Mutations in a nanobody modelled against an archaeal ASCH domain protein

The starting design is a nanobody (VHH) that meets its target, an ASCH domain-containing protein from a Candidatus Bathyarchaeota archaeon, with all three CDR loops. Nothing here is measured: the structures are predictions, and each statement about binding comes from a computed assessment of their interfaces. Residues are numbered sequentially along each chain, without an antibody scheme.

Target: MPLFMVKKEAFDSCRFGKRDVDLRAVKPQWKNSKVGDIATIQCGRNLLRKRITKVHRGSLARIFKDVNYKRIFPEASTVFEAVRATRELYPDADEFMAFELEDII

Starting nanobody: QVQLVETGGGLVQAGGSLRLSCAASGNFFSIVSMGWYRQAPGKQRELVAAISRLGSTKYADSVQGRFTISRDNAKNAVYLQMNSLTPEDTAVYFCNAFVRSRDRYGGGEDYWGQGTQVTVSS

In silico complex, binder last:
């Protein structure tokens, strides 16, 4: 069960559905996460649970061809802003995973 | 291709109450979140309240405890109960919905109603 730590704005965007894809550099704690898994989104003591509905893996360029960047960074106005934000978080990463998420009813 | 229709605005005395309603219609895949924004003359439009599909709510600090947002998913409708109104609540109130498209390249879009005037007299 992957755990995605996020800042308050990202948490709020997830809670209200504007951010429904989580983008991570490939790491052991989520590299084996799969469709159907329950992901936890966390900001401080606040938790959300989401179901993973699709997993993308590849370069950042490949991810943004397949996934609209606003689903990850709703505040970004261009894909270049989304790439820059990703590089600030992961300056040295070459491979990424994107997890599409849905509400658990 | 989503239309939002607000009702319930008007003139009310300070300390009074109003209930705003908004219903969404048209072609949409899903309505993810709904909310209310307001804009007073000479000011920027600001969030008043929002509600998620599952019922989580968020309020502006200035209305916390006085306003209540609720949602009827079967009717695609959102409501704002406004209590203990003050002249500072005078504004045009806009219904908002965030609608997810079926296109995997679409990130979703905000739709807006035309607004309903709320005027609170002292």
């Amino acid at each position: 069960m992957p755990l995605f730590m996020v800042k308050k704005e990202a948490f709020d965007s997830c809670r209200f559905g504007k951010r429904d894809v989580d983008l991570r550099a490939v790491k052991p704690q989520w590299k084996n996460s799969k469709v159907g898994d329950i992901a936890t989104i966390q900001c401080g003591r606040n938790l959300l649970r989401k179901r993973i509905t699709k997993v993308h893996r590849g370069s950042l360029a490949r991810i943004f061809k397949d996934v609209n960047y606003k689903r990850i960074f709703p505040e970004a106005s261009t894909v270049f802003e989304a790439v820059r934000a990703t590089r600030e978080l992961y300056p040295d990463a070459d491979e990424f995973m994107a997890f599409e998420l849905e509400d658990i009813i | 291709q989503v239309q939002l229709v607000e009702t319930g605005g008007g003139l009310v005395q300070a300390g009074g109450s109003l209930r705003l309603s908004c219903a969404a219609s048209g072609n949409f895949f899903s309505i993810v979140s709904m909310g209310w924004y307001r804009q007073a003359p000479g000011k920027q439009r600001e969030l008043v309240a929002a509600i998620s599909r599952l019922g989580s709510t968020k309020y502006a600090d200035s209305v916390q405890g006085r306003f209540t947002i609720s949602r009827d998913n079967a009717k695609n409708a959102v409501y704002l109960q406004m209590n203990s109104l003050t002249p500072e609540d005078t504004a045009v109130y806009f219904c908002n919905a965030f609608v997810r498209s079926r296109d995997r390249y679409g990130g979703g879009e905000d739709y807006w109603g035309q607004g309903t005037q709320v005027t609170v007299s002292s």

Binder residues S33, A50, S52 and K58 gather around the target's helical F16, and S33 also hydrogen-bonds to its backbone. Nearby, binder V32 lies against target G17, S56 against R15, and L54 against D103. In CDR3, F98 and D110 engage target K18, R100 reaches target G17 and D20, and the Y105 backbone bonds to target N68. Mutations always refer to the binder. Each design is made from, and compared with, the best so far, called the incumbent.

Design 1 carries L54N, R104A and D110E, and predicted binding is reduced. In CDR2, N54 adds a hydrogen bond to target D103, and the T57 backbone gains one to target R15. In CDR3, E110 preserves the salt bridge to target K18, while A104 gives up only glancing contact with target D66 and R71. These contacts do not explain the decline.

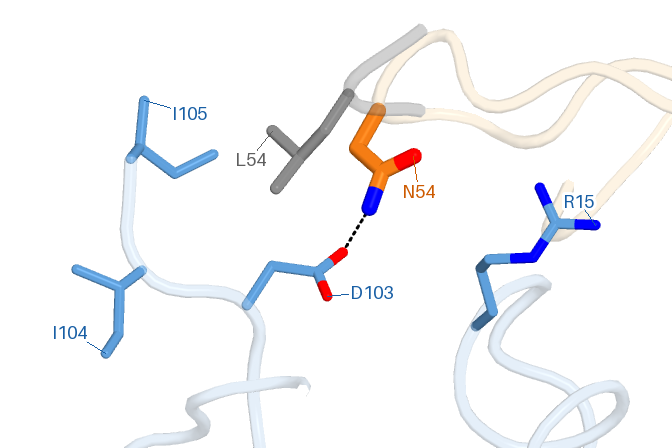
L54N near target R15, D103, I104 and I105, with the old side chain gray, the new one orange and target residues blue. Each close-up shows one of several predicted models, with close polar atoms joined by dashes; the text follows the consensus of the predictions, so the two can differ.

With S33L, R100N and Y105D, design 2 is much less likely to bind, by the model. No reliable pose emerges. The mutations remove the hydroxyl beside target F16 and the positive charge paired with target D20, and add an acid near target N68. Their separate effects cannot be resolved.

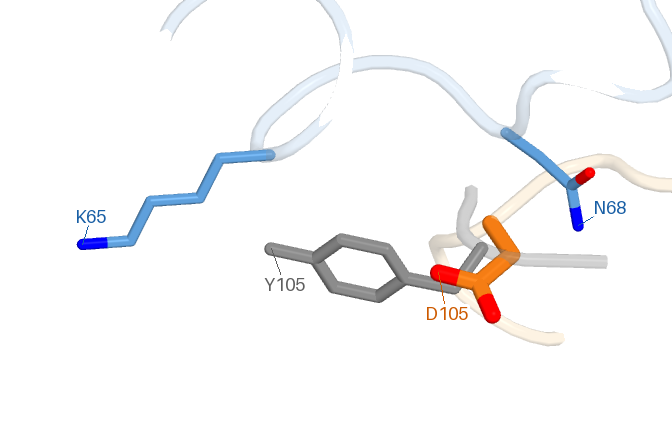
Y105D with target K65 and N68.

Design 3 combines S52P, Y105R and G107S, which reduce predicted binding. P52 touches target R15 as well as F16, S107 rests against target K70, and binder S56 now hydrogen-bonds to R15. However, position 105 loses its backbone bond to target N68, which may outweigh those gains.

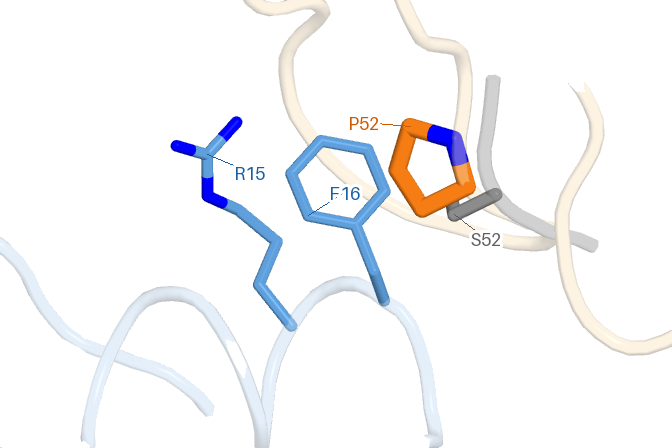
S52P beside target R15 and F16.

S33D and Y105P, in design 4, sharply reduce predicted binding and leave the placement uncertain. Aspartate brings a charge to the hydrophobic ring of target F16. Proline lacks an amide hydrogen and constrains the backbone that bonded to target N68. Either could be costly.

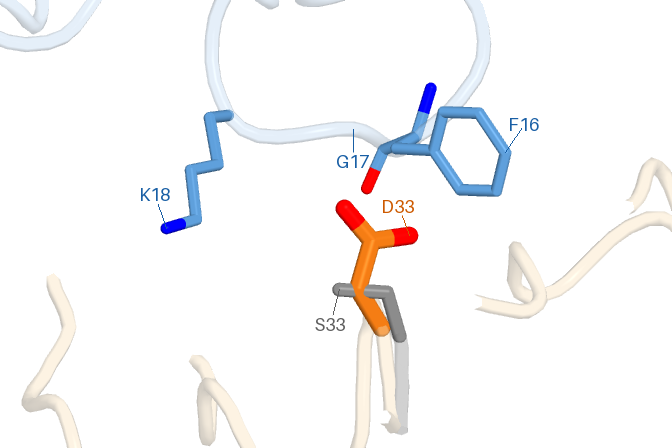
S33D near target F16, G17 and K18, with the variant laid onto the earlier design's pose.

Design 5 introduces I51F, L54Q and R104M and is far less likely to bind, by the model. It cannot be placed with confidence. Binder I51 and R104 only grazed the target, while L54 lay against target D103. Position 51 usually faces into the nanobody fold, so a larger ring might disturb CDR2 from within.

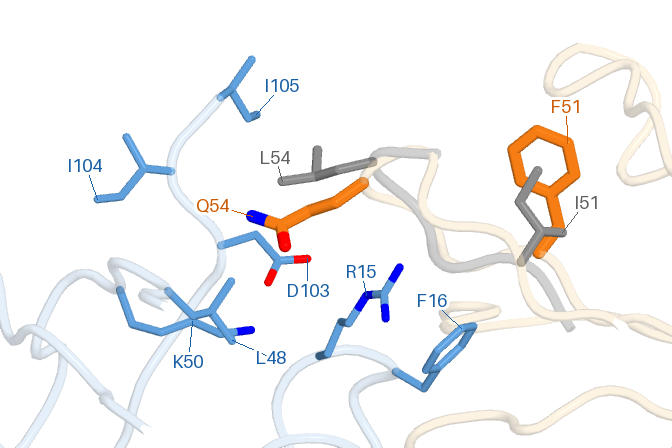
L54Q and I51F with target residues including R15, F16 and D103.

In design 6, V32R and R104G improve predicted binding. Valine only rested against target G17. Arginine keeps that contact, hydrogen-bonds to the G17 backbone and forms a salt bridge with target D20, so its reach and charge appear to suit this loop. Binder F98 also settles against G17. G104 hardly touches the target, but removing a positive charge near target R71 may contribute. Both mutations pass into the new incumbent.

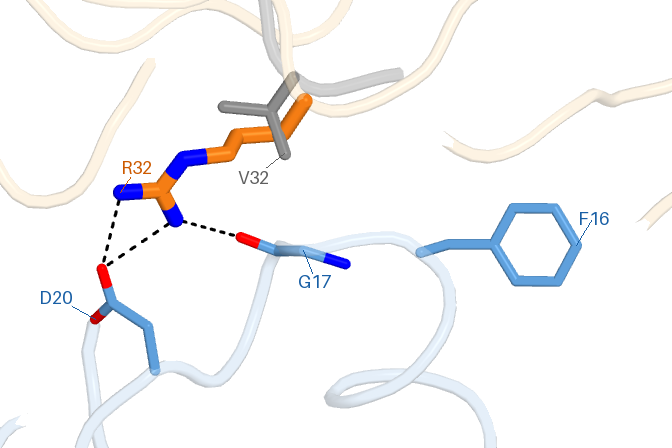
V32R with target F16, G17 and D20.

Design 7 adds S33W, S56Q and G107E, and predicted binding falls steeply. The model finds no convincing arrangement. Tryptophan may be too bulky for the serine's place against target F16, although the changes beside target R15 and in CDR3 could share the cost.

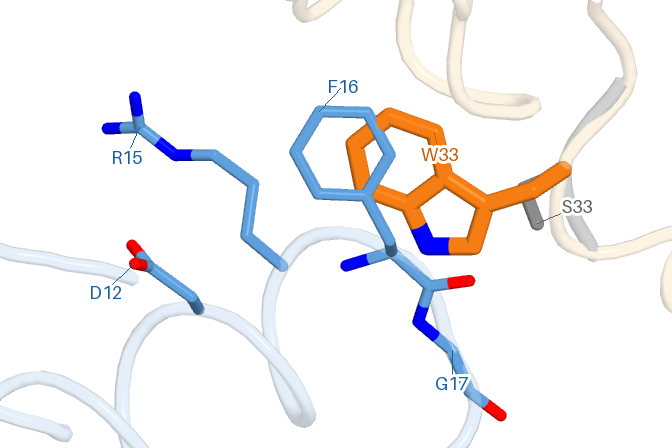
S33W near target D12, R15, F16 and G17, with the variant superposed on the earlier design's pose.

Design 8, with S52F, R100V and G104A, is also much less likely to bind, by the model. Its pose is unresolved. Valine cannot supply the salt bridge from position 100 to target D20, and phenylalanine may crowd target F16 where a small serine fitted.

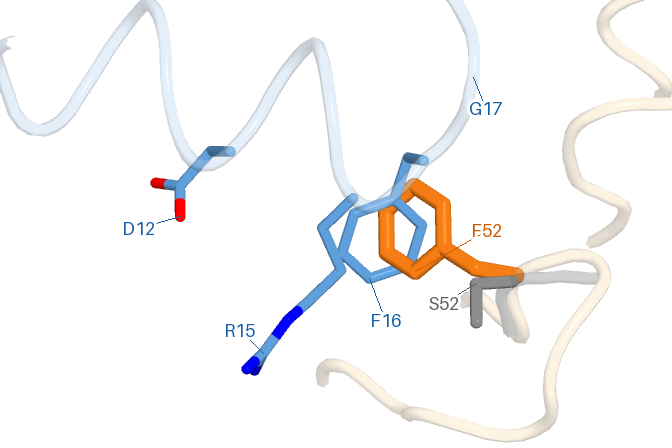
S52F near target D12, R15, F16 and G17, with the variant laid onto the earlier design's pose.

T57D, Y105F and G107R make up design 9, whose predicted binding is reduced. D57 remains at the fringe of target R15 and F16. In CDR3, the backbone bond from position 105 switches from target N68 to R71, and R107 lies against N68 instead. As in design 3, losing the N68 bond is a possible cause.

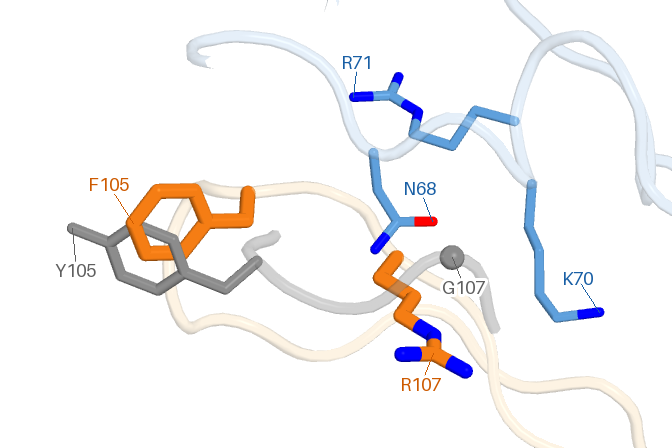
Y105F and G107R with target N68, K70 and R71.

Design 10 pairs R32K with D110I, and predicted binding is greatly reduced. Lysine still touches target G17 but makes neither the backbone hydrogen bond nor the salt bridge to target D20. Isoleucine loses the salt bridge to target K18. Polar contacts to this target loop thus weaken from both CDR1 and CDR3.

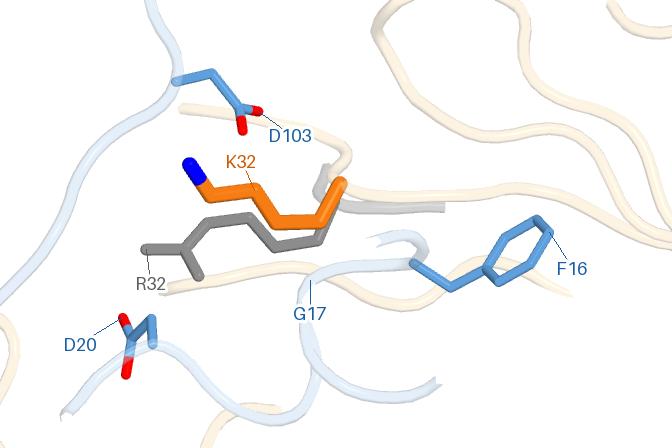
R32K with target F16, G17, D20 and D103.

For design 11, F29S, R32K and K58L bring a large drop in predicted binding. Position 29 has no lasting target contact before or after, and L58 maintains contact with target F16. K32 merely brushes target F16 and G17, and binder Y105 loses its bond to target N68. Positive charge alone seems insufficient at position 32, perhaps because lysine lacks arginine's broad array of hydrogen-bond donors.

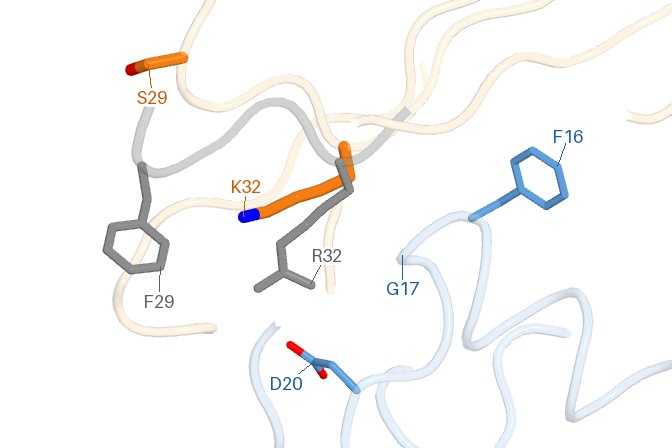
R32K and F29S, shown with target F16, G17 and D20.

L54T and S56D leave predicted binding essentially unchanged in design 12. T54 still lies against target D103 and D56 against target R15, where the new acid forms no salt bridge. These CDR2 positions appear to have some latitude, but neither mutation is retained.

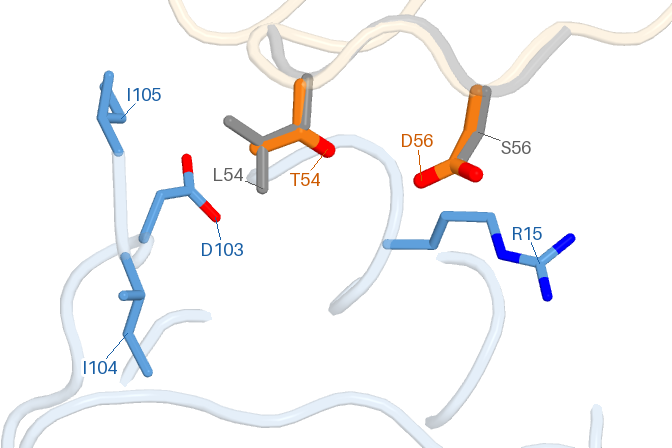
L54T and S56D with target R15, D103, I104 and I105.

Design 13 rewrites three consecutive CDR3 residues with D103G, G104S and Y105N, and is more likely to bind, by the model. Binder D103 had no stable contact and G104 almost none. Now the G103 and S104 backbones bond to target R71. S104 also hydrogen-bonds to K54 and E100 on the target's strands, rests on target V67 and pairs backbone to backbone with target N68. Binder N105 and G106 bond to N68 too.

Small, flexible and polar residues plausibly let the loop lie close enough to build this network. The gain comes despite the loss of salt bridges from binder R100 to target D20 and from binder D110 to target K18. This design becomes the incumbent, with all three mutations.

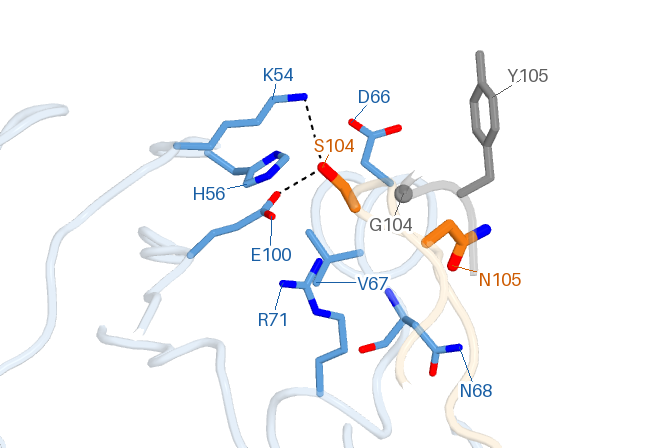
G104S and Y105N with target K54, V67, N68, R71 and E100, with the old binder laid onto the new pose.

Design 14 applies R32N, S33D and S52K, and predicted binding is severely reduced. No dependable pose remains. Asparagine is shorter than arginine and cannot form the salt bridge to target D20, while the other two mutations place charges around target F16.

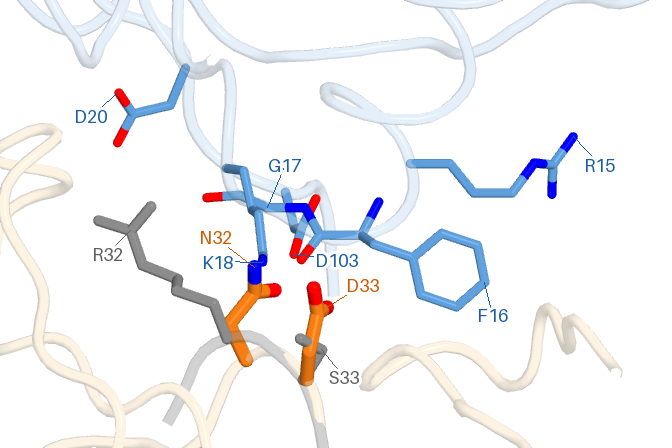
R32N and S33D near target F16, G17 and D20, with the variant superposed on the earlier design's pose.

With R32K, K58L and N105Y, design 15 is far less likely to bind, by the model. L58 stays against target F16, Y105 spreads over target K65 through N68, and binder R100 regains its salt bridge to target D20. Yet K32 again loses the arginine's bonds to target G17 and D20, and binder G106 releases N68. Lysine at 32 is the common element with designs 10 and 11, though it is never tested alone.

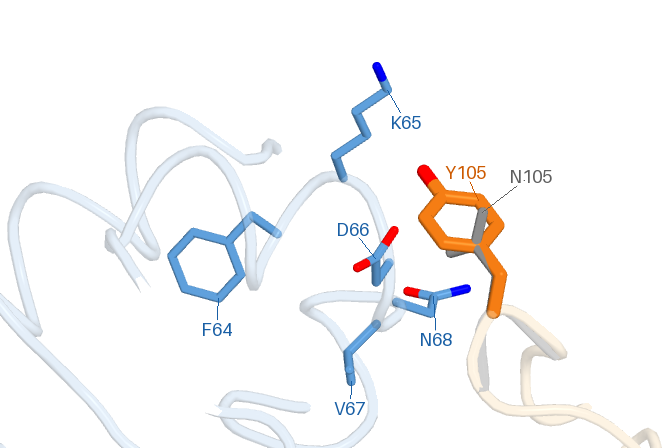
N105Y along target F64, K65, D66, V67 and N68.

Design 16 contains I51P and F98N, which strongly reduce predicted binding. The model cannot settle on a pose. Asparagine removes the aromatic surface that lay against target K18, and proline may distort the strand leading into CDR2, even though I51 itself scarcely touched the target.

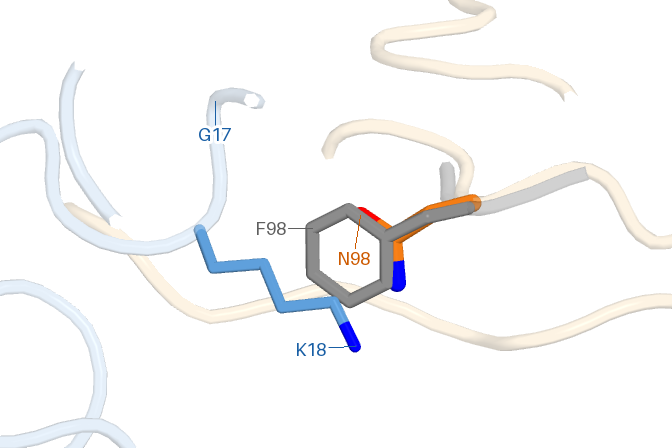
F98N near target G17 and K18, with the variant laid onto the earlier design's pose.

R32V, S52L and R100W greatly reduce predicted binding in design 17, again without a trustworthy pose. Both arginines facing the target loop from G17 to D20 are gone, including R100, which bonded to the target K18 backbone and lay against target R71. Leucine also adds bulk beside target F16. The starting design tolerated V32, so that reversion alone is unlikely to explain the lost pose.

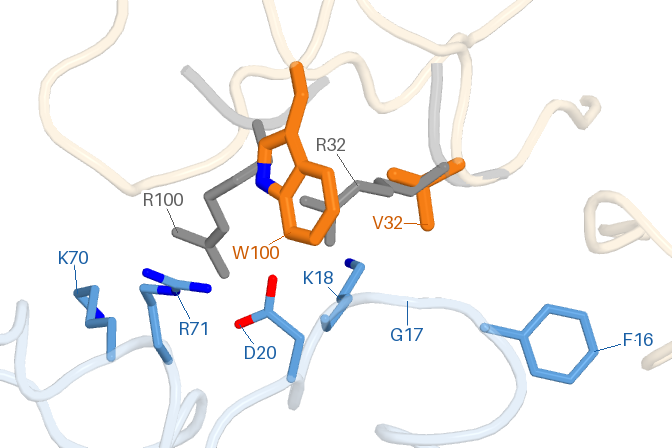
R100W and R32V near target G17, K18, D20 and R71, with the variant superposed on the earlier design's pose.

Design 18 combines S33L, A50N and T57I, and predicted binding is improved. L33 gives up the serine's hydrogen bond but offers a hydrophobic partner to target F16. N50 withdraws from that ring, I57 stays peripheral, and binder S56 gains contact with it. Binder R100 trades its bond to the target K18 backbone for the D20 salt bridge, while binder G106 loses its bond to target N68. Better packing around F16 is a plausible, unisolated cause. S33L also appeared in design 2, so its effect may depend on context, or its companions there were responsible. All three mutations are kept.

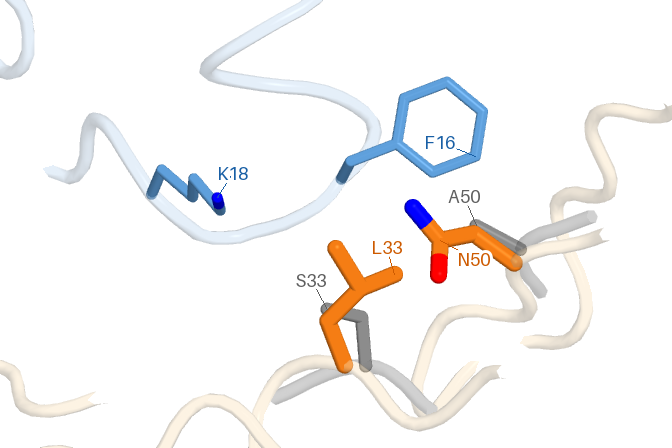
S33L and A50N with target F16 and K18.

Design 18 is the best overall. It has a confidently modelled interface and is much more likely to bind, by the model, than the starting nanobody, from which it differs by V32R, S33L, A50N, T57I, D103G, R104S and Y105N.

Final nanobody: QVQLVETGGGLVQAGGSLRLSCAASGNFFSIRLMGWYRQAPGKQRELVANISRLGSIKYADSVQGRFTISRDNAKNAVYLQMNSLTPEDTAVYFCNAFVRSRGSNGGGEDYWGQGTQVTVSS

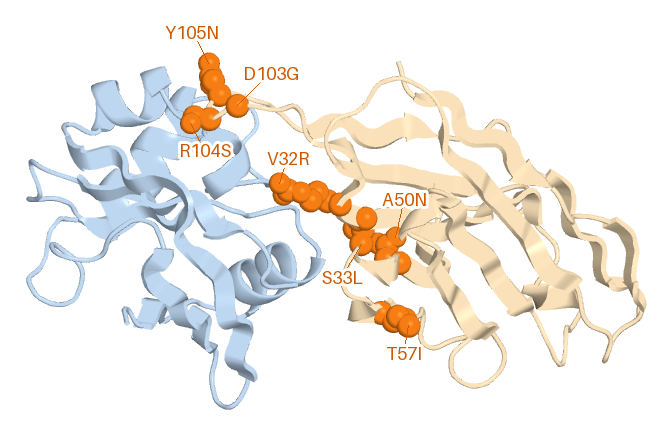
The whole final complex, with the target pale blue, the binder pale orange and side chains that differ from the start as orange spheres.

For this target, the predictions favor a binder that engages three neighboring features. At the target loop from G17 to D20, they favor arginine at binder 32, bonding to both the G17 backbone and D20, supported by R100 at D20 and the aromatic F98 against K18. Around target F16, they favor leucine or serine at 33 and a small serine at 52, with S56 and K58 completing the surround. At the edge, binder R53 and L54 meet target D103. Along target D66 to R71, they favor glycine, serine and asparagine at binder 103 to 105, which allow close backbone bonding and let S104 reach target K54 and E100.

The predictions disfavor designs that replace R32 with lysine, remove R100 or F98, put aspartate or tryptophan at 33, enlarge residue 52, disturb I51, or lose the hydrogen bond from position 105 to target N68. Because every design changes several residues at once, these preferences are inferred from combinations, and no single mutation's effect is established.